# Substitutions in a nanobody against a GH3 family domain-containing protein

The target was a GH3 family domain-containing protein from Streptomyces melanogenes.

Target sequence: LSNTAGERLRDAHVLRALTTALAGGGLELRNTACRVRRDGRGTPAYEFALAPHTPWTDDETDRFLGRLDRALGDESPGYRRARAERRLGAPTALRLPADAFARDWQESVAGGIRPTQVKDRLFRQDPAQWRRLTGRTPE

Starting nanobody, numbered sequentially along the chain: EVQLVESGGGLVQTGGSLRLSCTASGSLSSLNKVGWYRQVPGTQYELVAGIMGNEFLVYEDSVKGRFTISRDNAKNTLYLQMNSLKPEDTGMYYCWGETELGFEGSWGQGTQVTVSS

Structure prediction before any mutation:
Amino acid sequence: LSNTAGERLRDAHVLRALTTALAGGGLELRNTACRVRRDGRGTPAYEFALAPHTPWTDDETDRFLGRLDRALGDESPGYRRARAERRLGAPTALRLPADAFARDWQESVAGGIRPTQVKDRLFRQDPAQWRRLTGRTPE
Amino acid sequence: EVQLVESGGGLVQTGGSLRLSCTASGSLSSLNKVGWYRQVPGTQYELVAGIMGNEFLVYEDSVKGRFTISRDNAKNTLYLQMNSLKPEDTGMYYCWGETELGFEGSWGQGTQVTVSS
């Protein structure tokens, strides 16, 4: 359960919303992860790390995010309310090289990281895990 | 759910070779990650080798250069070629696969590999 602003998102909500958003654009995505990040005003929003095999255009990415936002609201009334009340910003994308999740997997093997559940792979709020996947340093 | 069945384990002397096979009941190509784990009973599972997205290969450091993972989509089969085997390679070897977006995984029942000194 991810709940920063009353959205109460479970992994199942997000997975179904992703499936809907991908289907709406005929897009393929093999791996993703997300976290809550804050903008310059402190407003939380979900950031999705995307590493599609074939890179998406800016337009495809923007339309995907719009569909994802709507689908998340359809799965979770709390998400819809948080968005409408501006307690939660719209989802954003962090586009990564196609091999980002493979490199992350290789490093997890080298580090002896135990097998994880779906929720632990999808919601990656731990800064060290996010940095291993994305190469981004904490702000 | 894809069912996975391993074969090819056995007893071999140090320096020997074995090839493990894993046949999938569904399409192996529909799995985003496939690979082999091993375990000595009472210990944690250890990823030995894997393939992500039919492109990216992952190996545990101690097996690099000795083990080769491959897949044959026409035969719906995943292989692990194990050369230059050492007693430390002894364990139960499991075929494993996971769907796109990482939602669900399937495990085989395992095949025993025993390397005598």

Nothing was measured in a laboratory; every structure and outcome below is a computed prediction.

## Trial 1: Leu101Phe + Gly102Asp

With Leu101Phe + Gly102Asp present in CDR3, the binder's predicted hold stayed about the same, and the starting design remained the baseline. Like leucine, Phe101 lay against target Arg30 and Asn31 and made a backbone hydrogen bond with Arg30. Its ring also reached target Leu15, Leu18, Leu29 and Thr32, while Asp102 only grazed the target. The broader contact brought no net gain in this pairing.

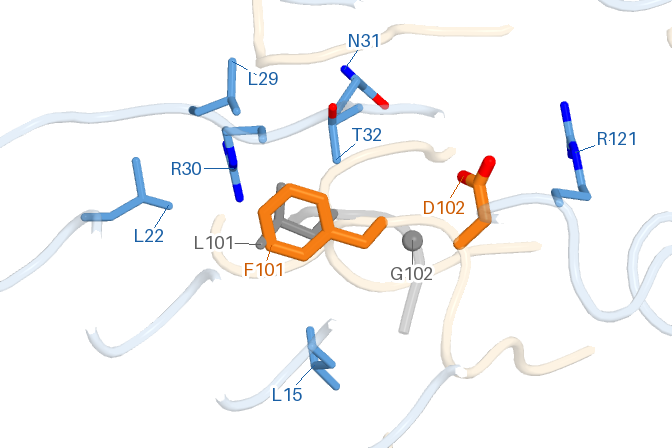
Leu101Phe + Gly102Asp near target Leu15, Arg30, Asn31 and Arg121, with old side chains gray, new ones orange and target residues blue. Throughout, dashed lines are the polar contacts of just the one model drawn; the text counts only contacts that most of the models share.

## Trial 2: Met52Tyr

When Met52Tyr was introduced into CDR2, predicted binding weakened, and the baseline was kept. Methionine had rested against Phe101, Ala102 and Trp105 on a target helix, whereas the variant could not be placed reliably. A flexible chain probably fitted this hydrophobic patch better than a rigid ring.

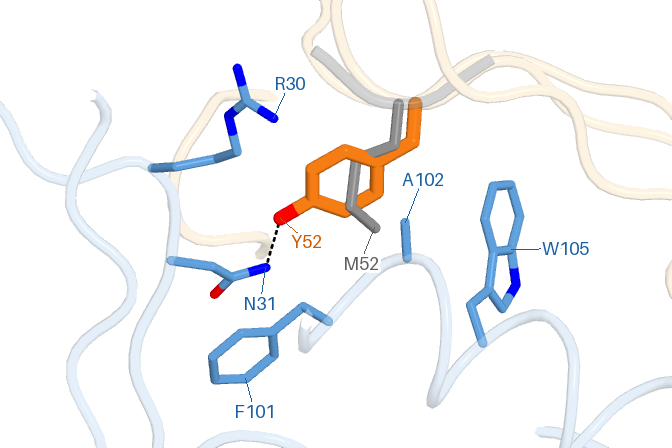
Met52Tyr near target Phe101, Ala102 and Trp105.

## Trial 3: Phe103Leu

Phe103Leu appeared beneficial to predicted binding and became the baseline. In CDR3, phenylalanine had packed against target Leu15, while leucine only brushed Leu15 and Thr19. Elsewhere, binder Asp61 gained contact with target Ala110, and binder Phe56 lost target Ala98. These contacts did not readily explain the improvement.

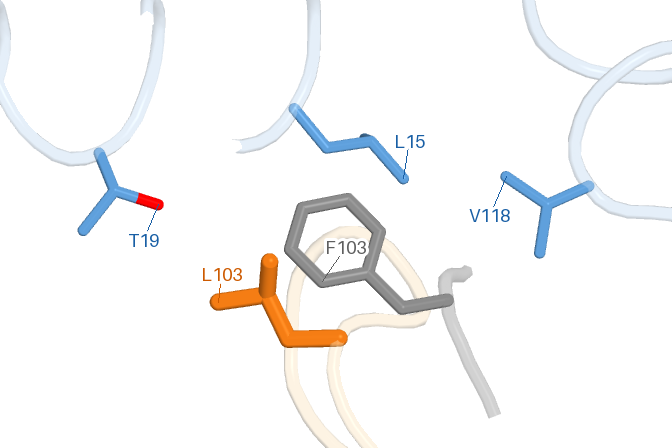
Phe103Leu near target Leu15, Thr19 and Val118.

## Trial 4: Trp96Tyr + Leu103Ile

In the Trp96Tyr + Leu103Ile variant, the modelled hold was stronger, and both CDR3 substitutions were carried forward. Trp96 had packed against target Trp105, but Tyr96 only skimmed target Lys119, and contact at binder position 103 remained light.

The pose shifted. In the binder framework, Tyr37 gained a hydrogen bond to target Trp105, Gln44 met target Gly111 and Tyr45 met target Ile113, while Asp61 left target Ala110. This reseating may have supplied the gain, which could not be assigned to either substitution alone.

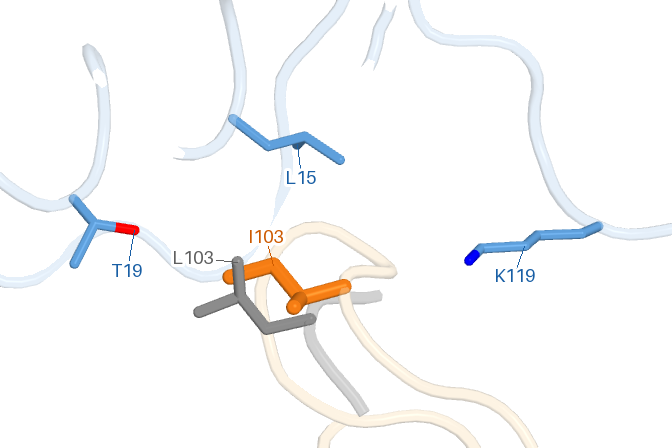
Leu103Ile near target Leu15, Thr19 and Lys119.

## Trial 5: Leu101Val

With Leu101Val present, the predicted hold loosened sharply, so leucine was retained. It had contacted the target loop at Leu29, Arg30 and Asn31 and formed a backbone hydrogen bond with Arg30. Valine gave these up for target Leu122, and binder Val58 lost target Trp105. Since phenylalanine had preserved the loop contacts, the shorter, β-branched valine probably lacked the reach or shape required.

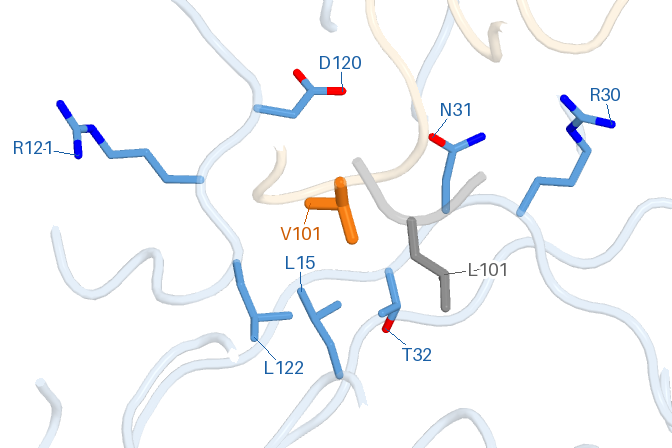
Leu101Val near target Arg30, Asn31 and Leu122.

## Trial 6: Lys33Trp + Phe56Ile

Introducing Lys33Trp + Phe56Ile greatly weakened predicted binding, and neither was adopted. In CDR1, Lys33 had lain against target Trp105 and formed a salt bridge with target Asp120. In CDR2, Phe56 had covered target Ala98, Asp99 and Ala102. No dependable pose emerged for the variant; the lost charge, added bulk at 33 or missing ring at 56 could each have contributed.

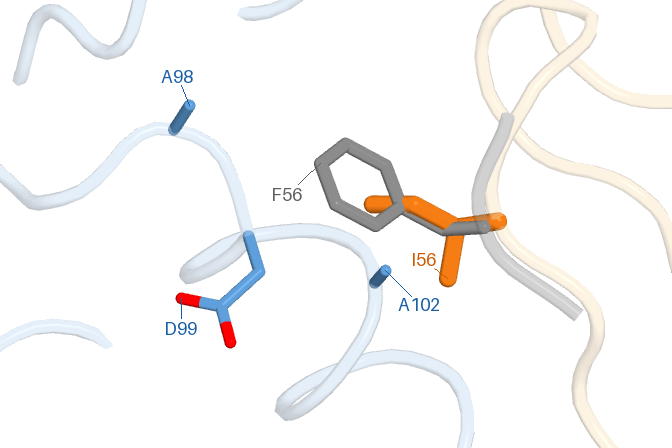
Phe56Ile near target Ala98, Asp99 and Ala102, with the variant laid onto the earlier pose.

## Trial 7: Asn32Leu + Gly102Phe

Asn32Leu + Gly102Phe appeared highly detrimental to predicted binding and was discarded. Asn32 in CDR1 had hydrogen-bonded to target Asn31 and the Arg30 backbone, which leucine's nonpolar side chain could not do. Binder Phe102 traded glycine's backbone hydrogen bond to target Lys119 for packing against Leu15, Thr32 and Asp120 through Leu122. Binder Tyr45 and Glu100 also lost contacts. The new packing apparently did not offset these losses.

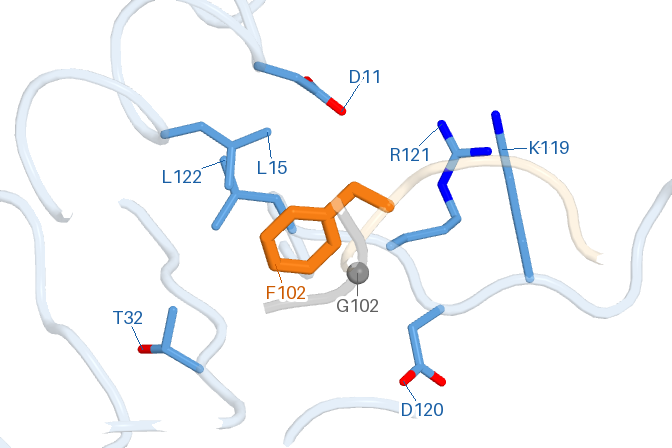
Gly102Phe near target Leu15, Thr32, Lys119 and Arg121.

## Trial 8: Gly102Tyr

In the Gly102Tyr variant, the computed hold was weaker, and the baseline stood. Tyrosine leaned on target Val118 and Arg121, but the backbone hydrogen bond to target Lys119 disappeared, as did contact between binder Tyr45 and target Ile113. The ring may have pushed CDR3 away from Lys119.

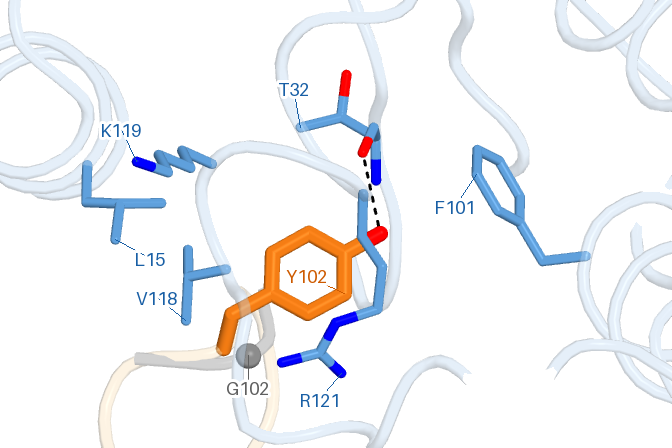
Gly102Tyr near target Val118, Lys119 and Arg121.

## Trial 9: Gly102Met

With Gly102Met present, the predicted hold loosened, and glycine was kept. Methionine contacted target Arg121 and Leu122 but incurred the same losses as tyrosine, suggesting that even flexible bulk obstructed the approach to Lys119. Aspartate had been tolerated here, but it was smaller, accompanied by Leu101Phe and tested before that hydrogen bond formed.

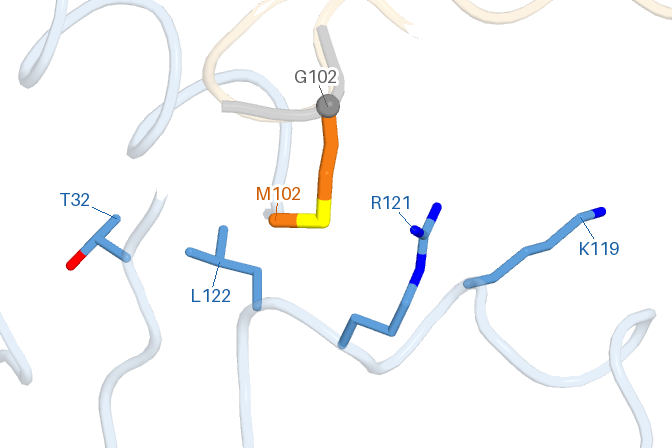
Gly102Met near target Lys119, Arg121 and Leu122.

## Trial 10: Lys33Arg + Glu55Gly

When Lys33Arg + Glu55Gly was introduced, predicted binding fell steeply, and the baseline was unchanged. The variant's placement was uncertain. Arginine retained the charge that had paired Lys33 with target Asp120, but its broader tip may have fitted poorly beside target Trp105. Glycine removed the CDR2 side chain that had hydrogen-bonded to target His53. The two effects could not be separated.

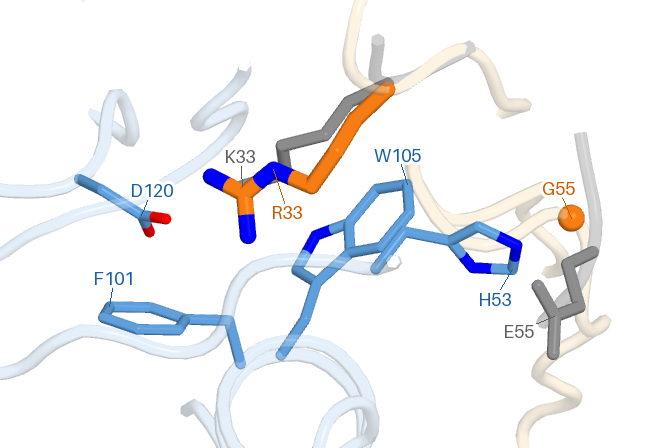
Lys33Arg + Glu55Gly near target His53, Trp105 and Asp120, with the variant laid onto the earlier pose.

## Trial 11: Gly50Arg + Tyr59Trp

Gly50Arg + Tyr59Trp, both in CDR2, appeared very harmful to modelled binding and was not retained. Gly50 had just reached target Trp105, and the Tyr59 backbone had hydrogen-bonded to target Gln106. The variant yielded no reliable complex. A long, charged arginine may have crowded Trp105, although the new tryptophan could also have interfered.

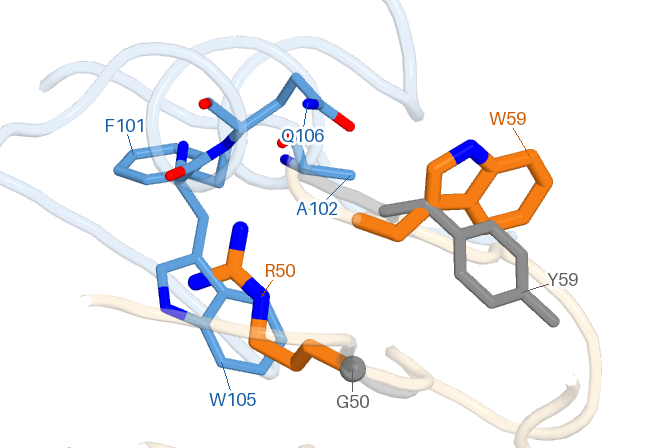
Gly50Arg + Tyr59Trp near target Trp105 and Gln106, with the variant laid onto the earlier pose.

## Trial 12: Tyr59His + Ile103Gln

In the Tyr59His + Ile103Gln variant, the predicted hold was stronger, and this design became the baseline. His59 preserved the backbone hydrogen bond to target Gln106. Gln103 settled against target Leu15, which isoleucine had only grazed.

Binder Lys33 gained a hydrogen bond to the target Val118 backbone, and binder Leu47 gained contact with target Val109. Binder Tyr45 exchanged packing against target Ile113 and Arg114 for a backbone hydrogen bond with Ile113, while binder Gln44 left target Gly111. The added hydrogen bonds may have helped, but neither substitution was tested alone.

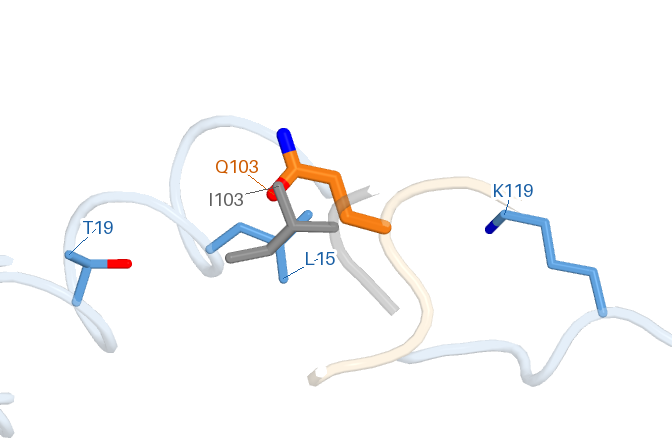
Ile103Gln near target Leu15, Thr19 and Lys119.

## Trial 13: Glu100Tyr + Gln103Gly

With Glu100Tyr + Gln103Gly present in CDR3, the expected hold loosened considerably, and the baseline was kept. Tyr100 contacted target Leu29 and Arg30 and hydrogen-bonded to the Leu29 backbone, but could not reproduce glutamate's salt bridge with Arg30. Gly103 made a backbone hydrogen bond to target Lys119 in place of packing against Leu15. Binder Trp107 lost its hydrogen bond to target Pro115. The missing charge pair and a floppier loop were both plausible causes.

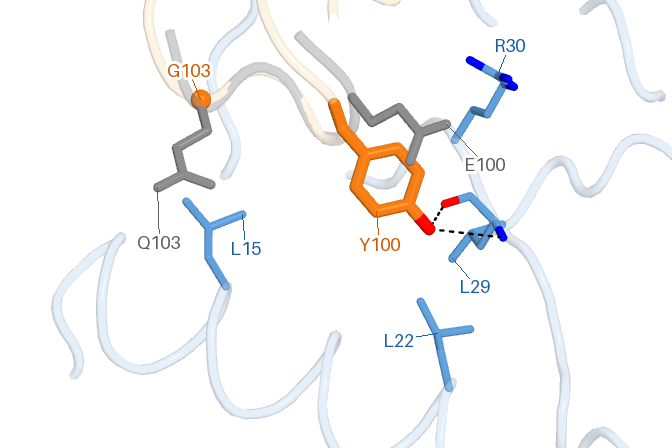
Glu100Tyr + Gln103Gly near target Leu15, Leu29 and Arg30.

## Trial 14: Tyr96Arg + Leu101Ala

Introducing Tyr96Arg + Leu101Ala severely weakened predicted binding, and both were dropped. In the baseline, Tyr96 lay against target Val118, and Leu101 against target Leu15, Arg30 and Asn31. The variant could not be positioned with confidence. Alanine was probably too short, consistent with the valine result, while arginine would have brought charge to a nonpolar contact.

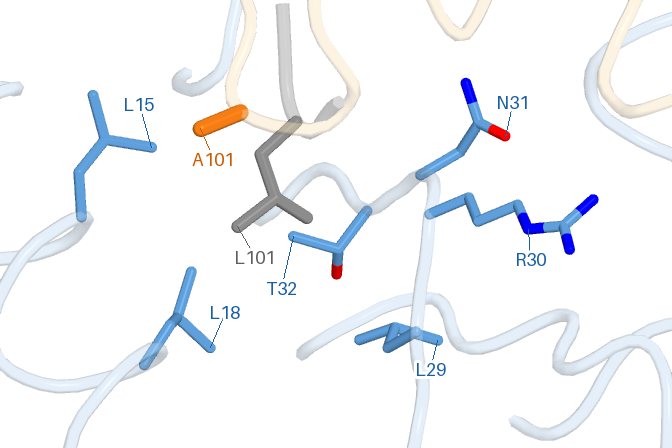
Leu101Ala near target Leu15, Arg30 and Asn31, with the variant laid onto the earlier pose.

## Trial 15: Gly35Phe

Gly35Phe appeared strongly detrimental to predicted binding, leaving the baseline in place. This CDR1 glycine had made no persistent target contact, yet the variant had no trustworthy pose. Lost contacts could not explain this; the ring may have crowded neighboring binder residues or target Trp105.

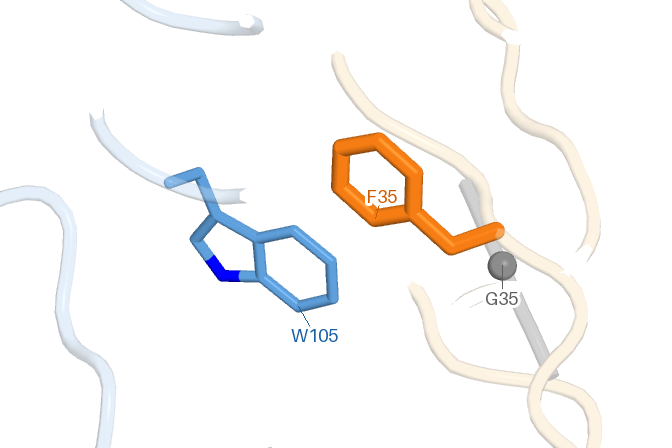
Gly35Phe near target Trp105.

## Trial 16: Gly35Phe + Gly102Tyr

In the Gly35Phe + Gly102Tyr variant, the modelled hold was much weaker, and the baseline was retained. No reliable pose was obtained, so the fate of binder Gly102's hydrogen bond to target Lys119 was unknown. Each substitution had been unfavorable alone, and Phe35 may have sufficed to disrupt the complex.

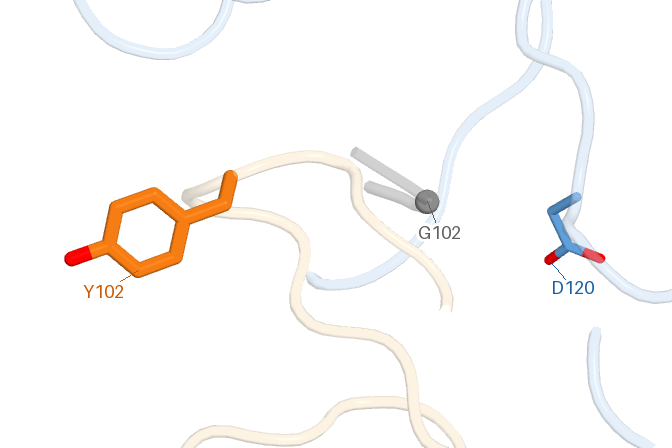
Gly102Tyr near target Asp120, with the variant laid onto the earlier pose.

## Final design and target preferences

The best design came from trial 12 and differed from the start by Tyr59His + Trp96Tyr + Phe103Gln. Its interface was modelled with confidence, and its predicted binding was far better than that of the start.

Final sequence: EVQLVESGGGLVQTGGSLRLSCTASGSLSSLNKVGWYRQVPGTQYELVAGIMGNEFLVHEDSVKGRFTISRDNAKNTLYLQMNSLKPEDTGMYYCYGETELGQEGSWGQGTQVTVSS

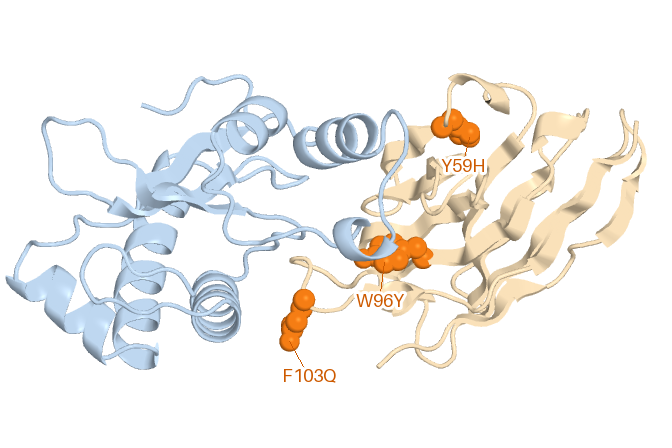
The whole final complex, with the target pale blue, the binder pale orange and side chains that differ from the start as orange spheres.

Along the target helix bearing Trp105, the predictions favored a flexible hydrophobic residue at binder position 52, supported by nonpolar Leu47, Phe56 and Val58. Binder Tyr37 hydrogen-bonded to Trp105, and binder Lys33 lay against it while pairing with target Asp120. Nearby, binder Glu55 and His59 bonded to target His53 and Gln106, respectively.

At the target's Arg30 loop, the predictions favored a hydrophobic side chain at least as long as leucine at binder position 101. The best design also kept a hydrogen-bonding asparagine at 32 and an acidic residue at 100, although neither was varied alone. Beside target Leu15, binder position 103 did not need an aromatic ring: leucine was preferred to phenylalanine, and glutamine served in the best design.

Along target Ile113 to Asp120, the favored pose combined hydrogen bonds involving the backbone, from binder Tyr45, Gly102 and Trp107, with binder Tyr96 against target Val118. The predictions argued most directly against large side chains at binder positions 35 and 102, tyrosine at 52 and valine at 101. Extra packing was not favored where it came at the cost of an existing hydrogen bond or salt bridge.